# Nanobody variants against toxin RelG

The target is toxin RelG from Actinomycetota: MGYTVRFTSTARRDLHKLPPRVLSAVIEFAFGDLAHEPHRVGKPLRRELTGLYSARRGPYRLLYRIDQGRSLVLIQRVDQIASR

The starting nanobody, numbered sequentially along its chain: ELQLVESGGGLVQAGGSLTVSCAASGFTINSKIMHWSRQAPGKERELVATILGDGGPLYADTVKGRFTISRDNAKNTLYLQMNSLKPEDTAMYYCARLDPKRGAKYYWGQGTQVTVSG

In silico complex, binder last:
Amino acid sequence: MGYTVRFTSTARRDLHKLPPRVLSAVIEFAFGDLAHEPHRVGKPLRRELTGLYSARRGPYRLLYRIDQGRSLVLIQRVDQIASR
Amino acid sequence: ELQLVESGGGLVQAGGSLTVSCAASGFTINSKIMHWSRQAPGKERELVATILGDGGPLYADTVKGRFTISRDNAKNTLYLQMNSLKPEDTAMYYCARLDPKRGAKYYWGQGTQVTVSG
Repeated sequence: MGYTVRFTSTARRDLHKLPPRVLSAVIEFAFGDLAHEPHRVGKPLRRELTGLYSARRGPYRLLYRIDQGRSLVLIQRVDQIASR
Repeated sequence: ELQLVESGGGLVQAGGSLTVSCAASGFTINSKIMHWSRQAPGKERELVATILGDGGPLYADTVKGRFTISRDNAKNTLYLQMNSLKPEDTAMYYCARLDPKRGAKYYWGQGTQVTVSG
């Protein structure tokens, strides 16, 4: 009963830059908790980013949209952030 | 029952190529999220490559440009073509299926050994 998770072409390019451990963590989060509770695991953004959500987990951050009518989470960016 | 059986590992010289295979049974690999991971002696298992449900490949930065993940739905088999092999690619290579119905839970194969001599 979760959401279908997809990556945009930009997000897929972001994923290719990640070291193995970070890539693994992103995939586990995206198809686990994010797919099941996308409204809870991230926060809605404001202003020019209205309609997007941001979720930060350790060394990465996801930017995504939720299409509730199609039960779809569309990940638009994956940013690696400092490991600390 | 779900089974993943890797094969095709072996000894290869540095700079060489090798393809490993993962035969799946008990489910169809079409549209599933599948991975290759590897574990070198004394190290933790690390993700090497992923094939997404739509067939799109993803690679860890350590293997990008050298390795290719693919699947053959008719044979229900996942492949990893490894080119320009280096001694640091020596590891047990594991096929895995991500089961989204149980979150990020994985089914793992038994592994196939790849040894790259310099």

Every structure and every effect on binding described here comes from computation rather than experiment.

## The CDR3 and CDR1 loops

Binder L98 in CDR3 rests against target F31. What does L to I at position 98 do?

The variant ranks far worse than the starting baseline and has no reliable predicted pose. Isoleucine is similarly hydrophobic, so its branching near the backbone may be what fits poorly.

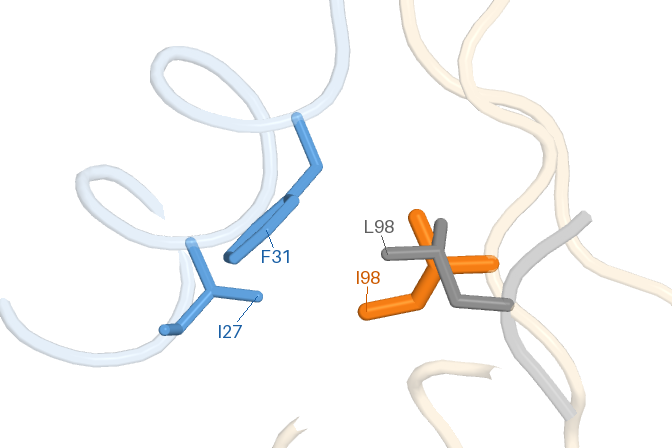
L to I at position 98, with the old side chain gray, the new one orange, and target I27 and F31 blue. In every panel, a dashed line is a polar contact in that particular model; a bond that most other predictions lack is treated as absent in the text.

Binder K32 in CDR1 has no stable target contact. How does K to Y at position 32 fare?

It ranks far worse, and the complex cannot be modelled with confidence. Direct contacts do not explain this; the ring may disturb the loop.

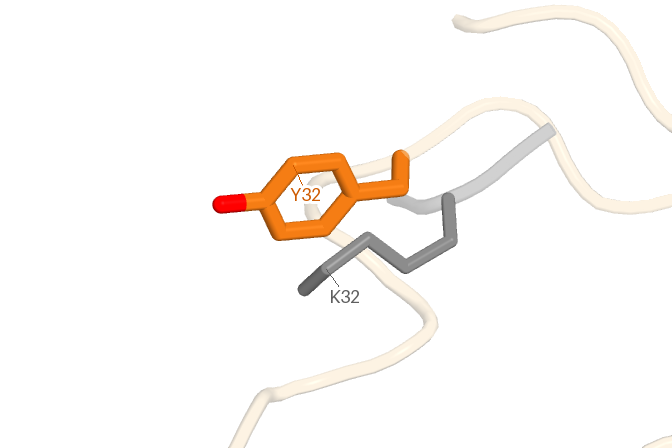
K to Y at position 32, with no target residue close enough to draw.

Binder I29, also in CDR1, makes no lasting contact either. What follows from I to L at position 29?

This variant ranks far better and becomes the baseline. L29 still has no stable target contact, but binder L52 now meets target F7, and binder L58 reaches target I27. Leucine may settle the loops in a way that positions CDR2 better.

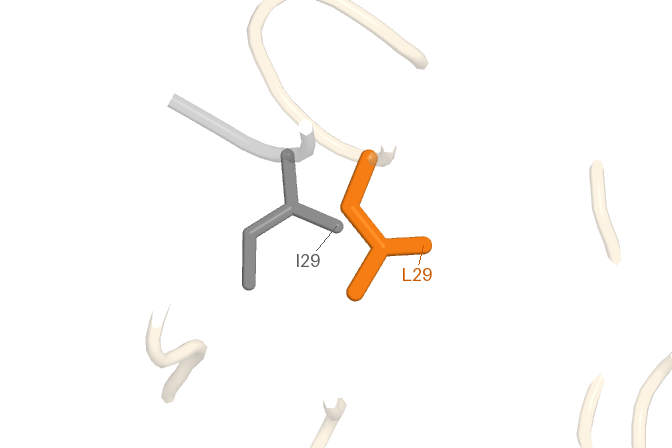
I to L at position 29, with no target residue near enough to show.

Binder K101 in CDR3 only grazes target H36. What is the effect of K to S at position 101?

The ranking is about the same, so the baseline keeps lysine. Serine has no consistent target contact, suggesting that the brush with H36 contributes little.

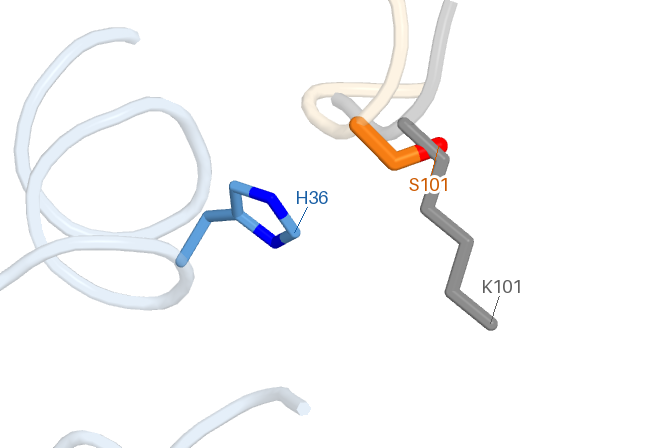
K to S at position 101, beside target H36.

## Opposite target I27 and E28

Binder Y106 in CDR3 lies against target E28 and hydrogen-bonds to it. Where does Y to R at position 106 rank?

It ranks far worse, with no dependable pose. Although arginine could in principle pair with glutamate, the site seems to prefer tyrosine's flat ring and hydroxyl.

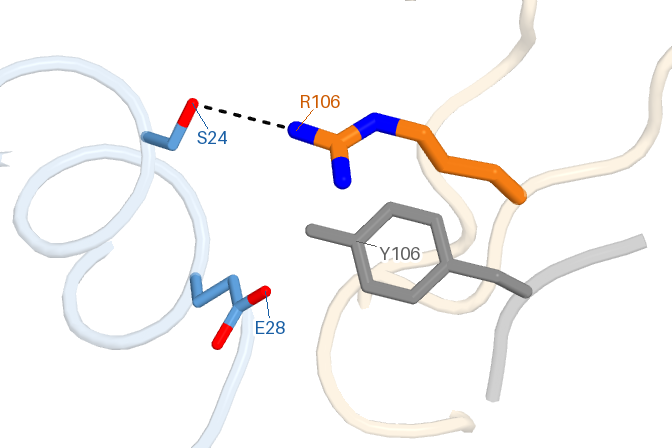
Y to R at position 106, with target S24 and E28.

Binder L58 in CDR2 nestles against target L15 and I27. What happens with L to Q at position 58?

The variant ranks far worse, and its placement on the target is uncertain. A polar amide is probably a poor partner for these hydrophobic side chains.

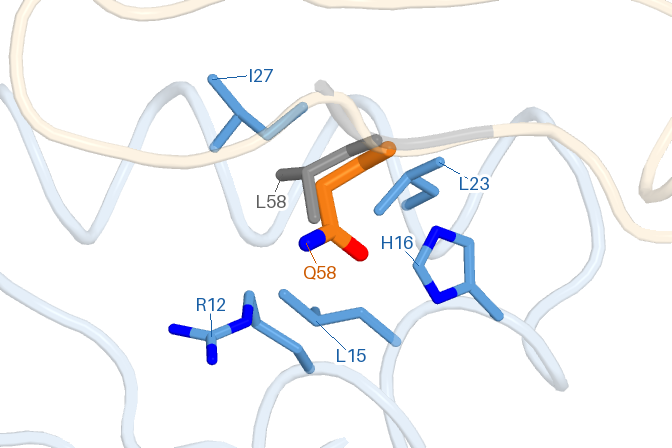
L to Q at position 58, laid onto the earlier design's pose, with target R12, L15, H16, L23 and I27.

Binder T50 in CDR2 touches target I27. How does T to I at position 50 compare?

It ranks far worse. I50 still meets I27, but binder H35, E46 and L52 lose their contacts with target I27, P20 and F7, respectively. The larger side chain may wedge the surfaces apart.

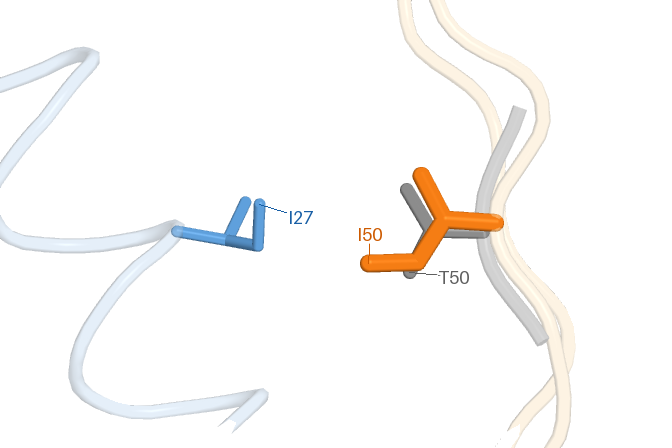
T to I at position 50, facing target I27.

The baseline still has L58 against target L15 and I27. What about L to K at position 58?

Lysine also ranks far worse and yields no trustworthy pose. Taken with glutamine, this suggests that the patch resists burying a polar or charged group.

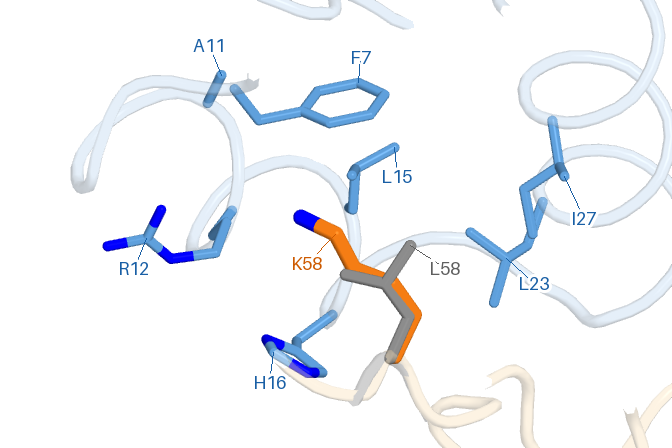
L to K at position 58, laid onto the earlier design's pose, with target residues including F7, L15, H16 and I27.

## CDR1 and the surroundings of target F31

Binder L29 has no persistent target contact. How does L to F at position 29 turn out?

The ranking is far worse, with no convincing pose. Since leucine outranks both isoleucine and phenylalanine, this position probably depends on precise shape within the nanobody, beyond hydrophobicity alone.

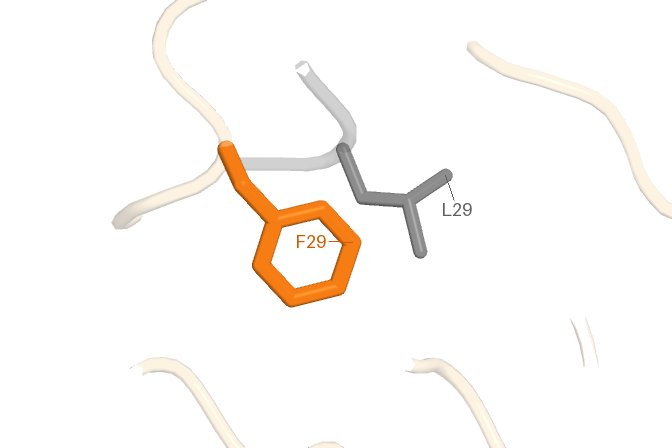
L to F at position 29, with no target residue within drawing range.

Binder P100 in CDR3 sits against target F31. What does P to Y at position 100 bring?

The variant ranks far worse and cannot be placed reliably. Losing proline's backbone constraint while adding a bulky ring may reshape the loop.

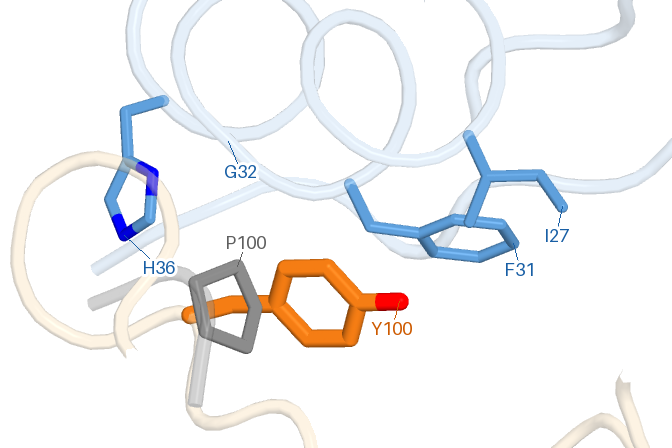
P to Y at position 100, with target I27, F31, G32 and H36.

Binder G53 in CDR2 lacks a stable target contact. Where does G to T at position 53 land?

It ranks roughly level with the baseline and is not carried forward. Threonine just brushes target F31, so there appears to be room for it but little to gain.

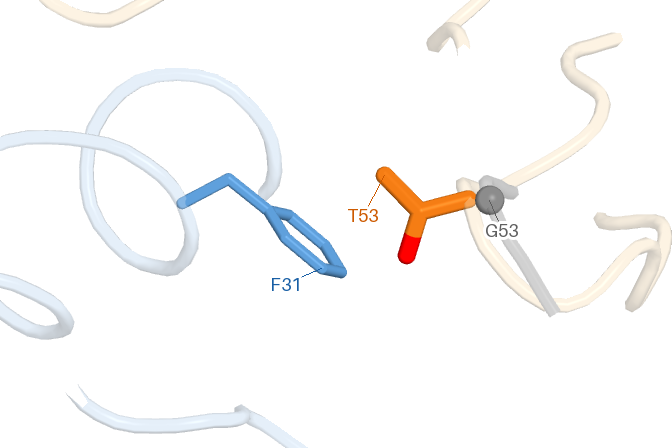
G to T at position 53, near target F31.

With binder P100 still against target F31, how does P to S at position 100 fare?

It ranks worse, though less severely than tyrosine. Serine keeps the F31 contact, and binder L98 gains one there too. The contacts therefore do not explain the drop, which may reflect a more flexible loop.

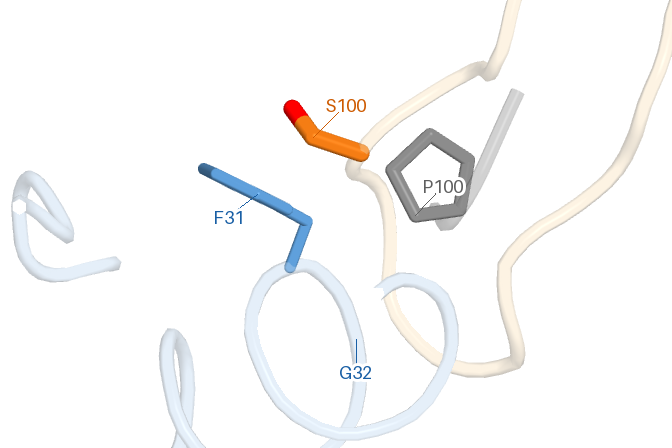
P to S at position 100, with target F31 and G32.

## Along CDR2 and across to CDR3

Binder P57 in CDR2 makes only glancing contact with target H16. What comes of P to N at position 57?

This replacement ranks far worse and leaves the pose in doubt. Proline may matter mainly for shaping the backbone that presents its neighbor, L58.

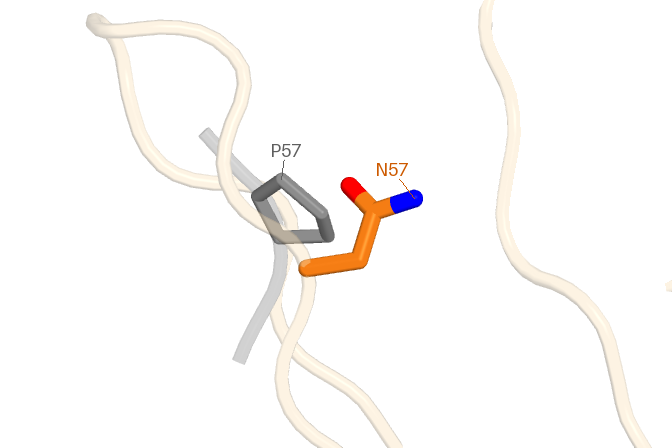
P to N at position 57, with no target residue close enough to appear.

Binder G56 in CDR2 has no regular target contact. How does G to V at position 56 compare?

The variant ranks better, and V56 joins L29 in the baseline. Valine lightly touches target R12. So faint a contact hardly explains the gain, and reduced loop flexibility may contribute.

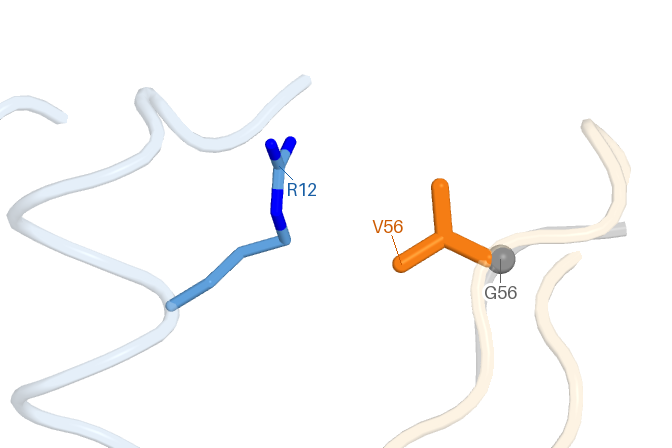
G to V at position 56, beside target R12.

Binder T50 still rests on target I27. What is the result of T to M at position 50?

It ranks far worse. Methionine retains the I27 contact, and binder E44 gains a salt bridge with target R21. However, binder H35, E46 and L47 lose touch with target I27, P20 and S24, respectively. As with isoleucine, extra bulk probably shifts the interface.

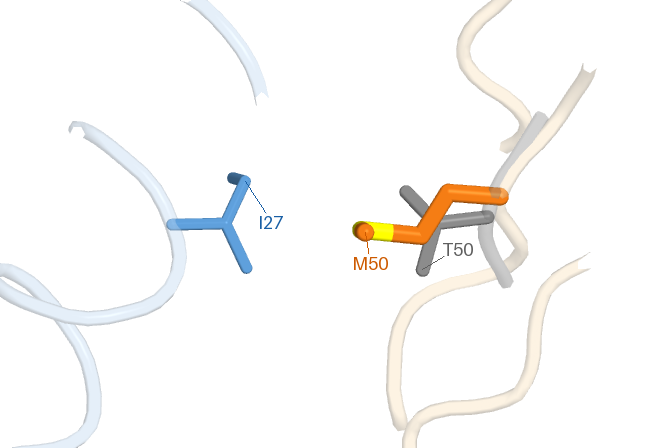
T to M at position 50, facing target I27.

Binder Y59 in CDR2 lies against target H16 and hydrogen-bonds to it through the backbone. What does Y to L at position 59 do?

The ranking is essentially unchanged, and tyrosine stays. Leucine preserves both interactions, probably because neither the backbone bond nor the packing requires an aromatic ring.

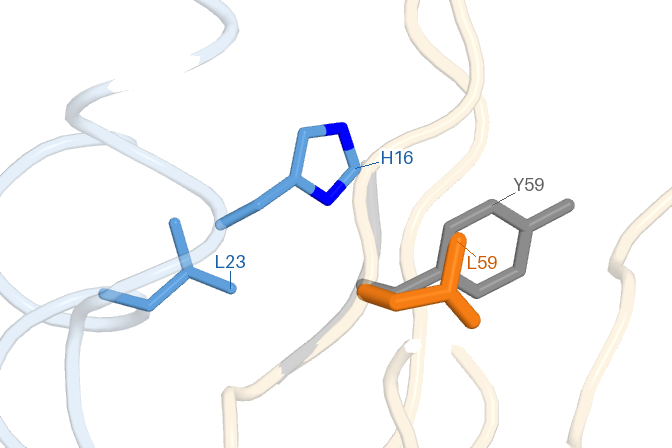
Y to L at position 59, with target H16 and L23.

Binder P100 contacts target F31 in the baseline that now carries V56. How does P to Y at position 100 fare in this setting?

It again ranks far worse. This time tyrosine is modelled against target E28, F31 and G32, with a hydrogen bond to the E28 backbone, while binder Y59 loses its backbone hydrogen bond to target H16. The local gains may come at the cost of loop shape and fit elsewhere.

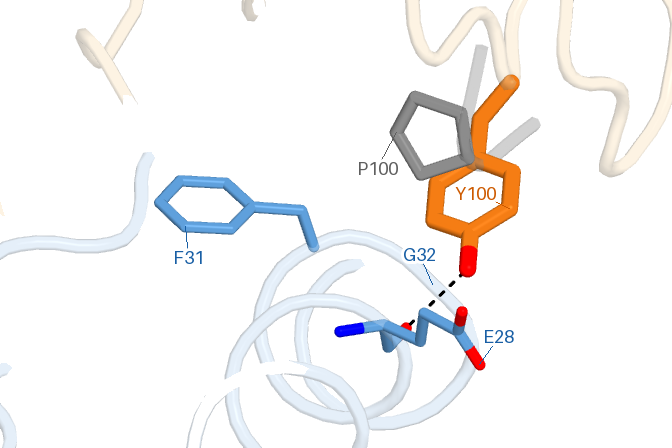
P to Y at position 100, with target E28, F31 and G32.

## The interface as a whole

The best design combines I to L at position 29 with G to V at position 56. It ranks far better than the start and has a confidently predicted interface.

Its sequence is: ELQLVESGGGLVQAGGSLTVSCAASGFTLNSKIMHWSRQAPGKERELVATILGDGVPLYADTVKGRFTISRDNAKNTLYLQMNSLKPEDTAMYYCARLDPKRGAKYYWGQGTQVTVSG

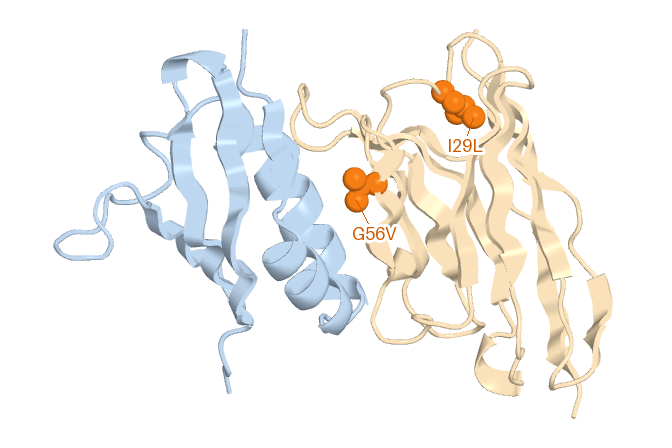
The final complex, with the target pale blue, the binder pale orange, and side chains that differ from the start as orange spheres.

The predictions favor closely fitting, largely nonpolar side chains over the target's hydrophobic surface. Binder L58 covers target L15 and I27, binder L52 spans target F7 and F31, and binder I33 and P100 also meet F31. Binder H35 and the small T50 lie against target I27.

Around this patch, binder Y106 offers a ring and a hydrogen bond to target E28. Backbone hydrogen bonds link binder Y59, where leucine serves about equally, to target H16, and binder D61 to target L18. The framework also places E46, A60 and T62 against target P20, and L47 against target L23 and S24.

In supporting positions, the predictions favor leucine at 29 and 98, lysine at 32, valine at 56 and proline at 57. They disfavor extra bulk at 50, polar or charged groups at 58, arginine at 106, the aromatic rings tried at 29 and 32, and trading proline at 100 for serine or tyrosine, even when new contacts appear.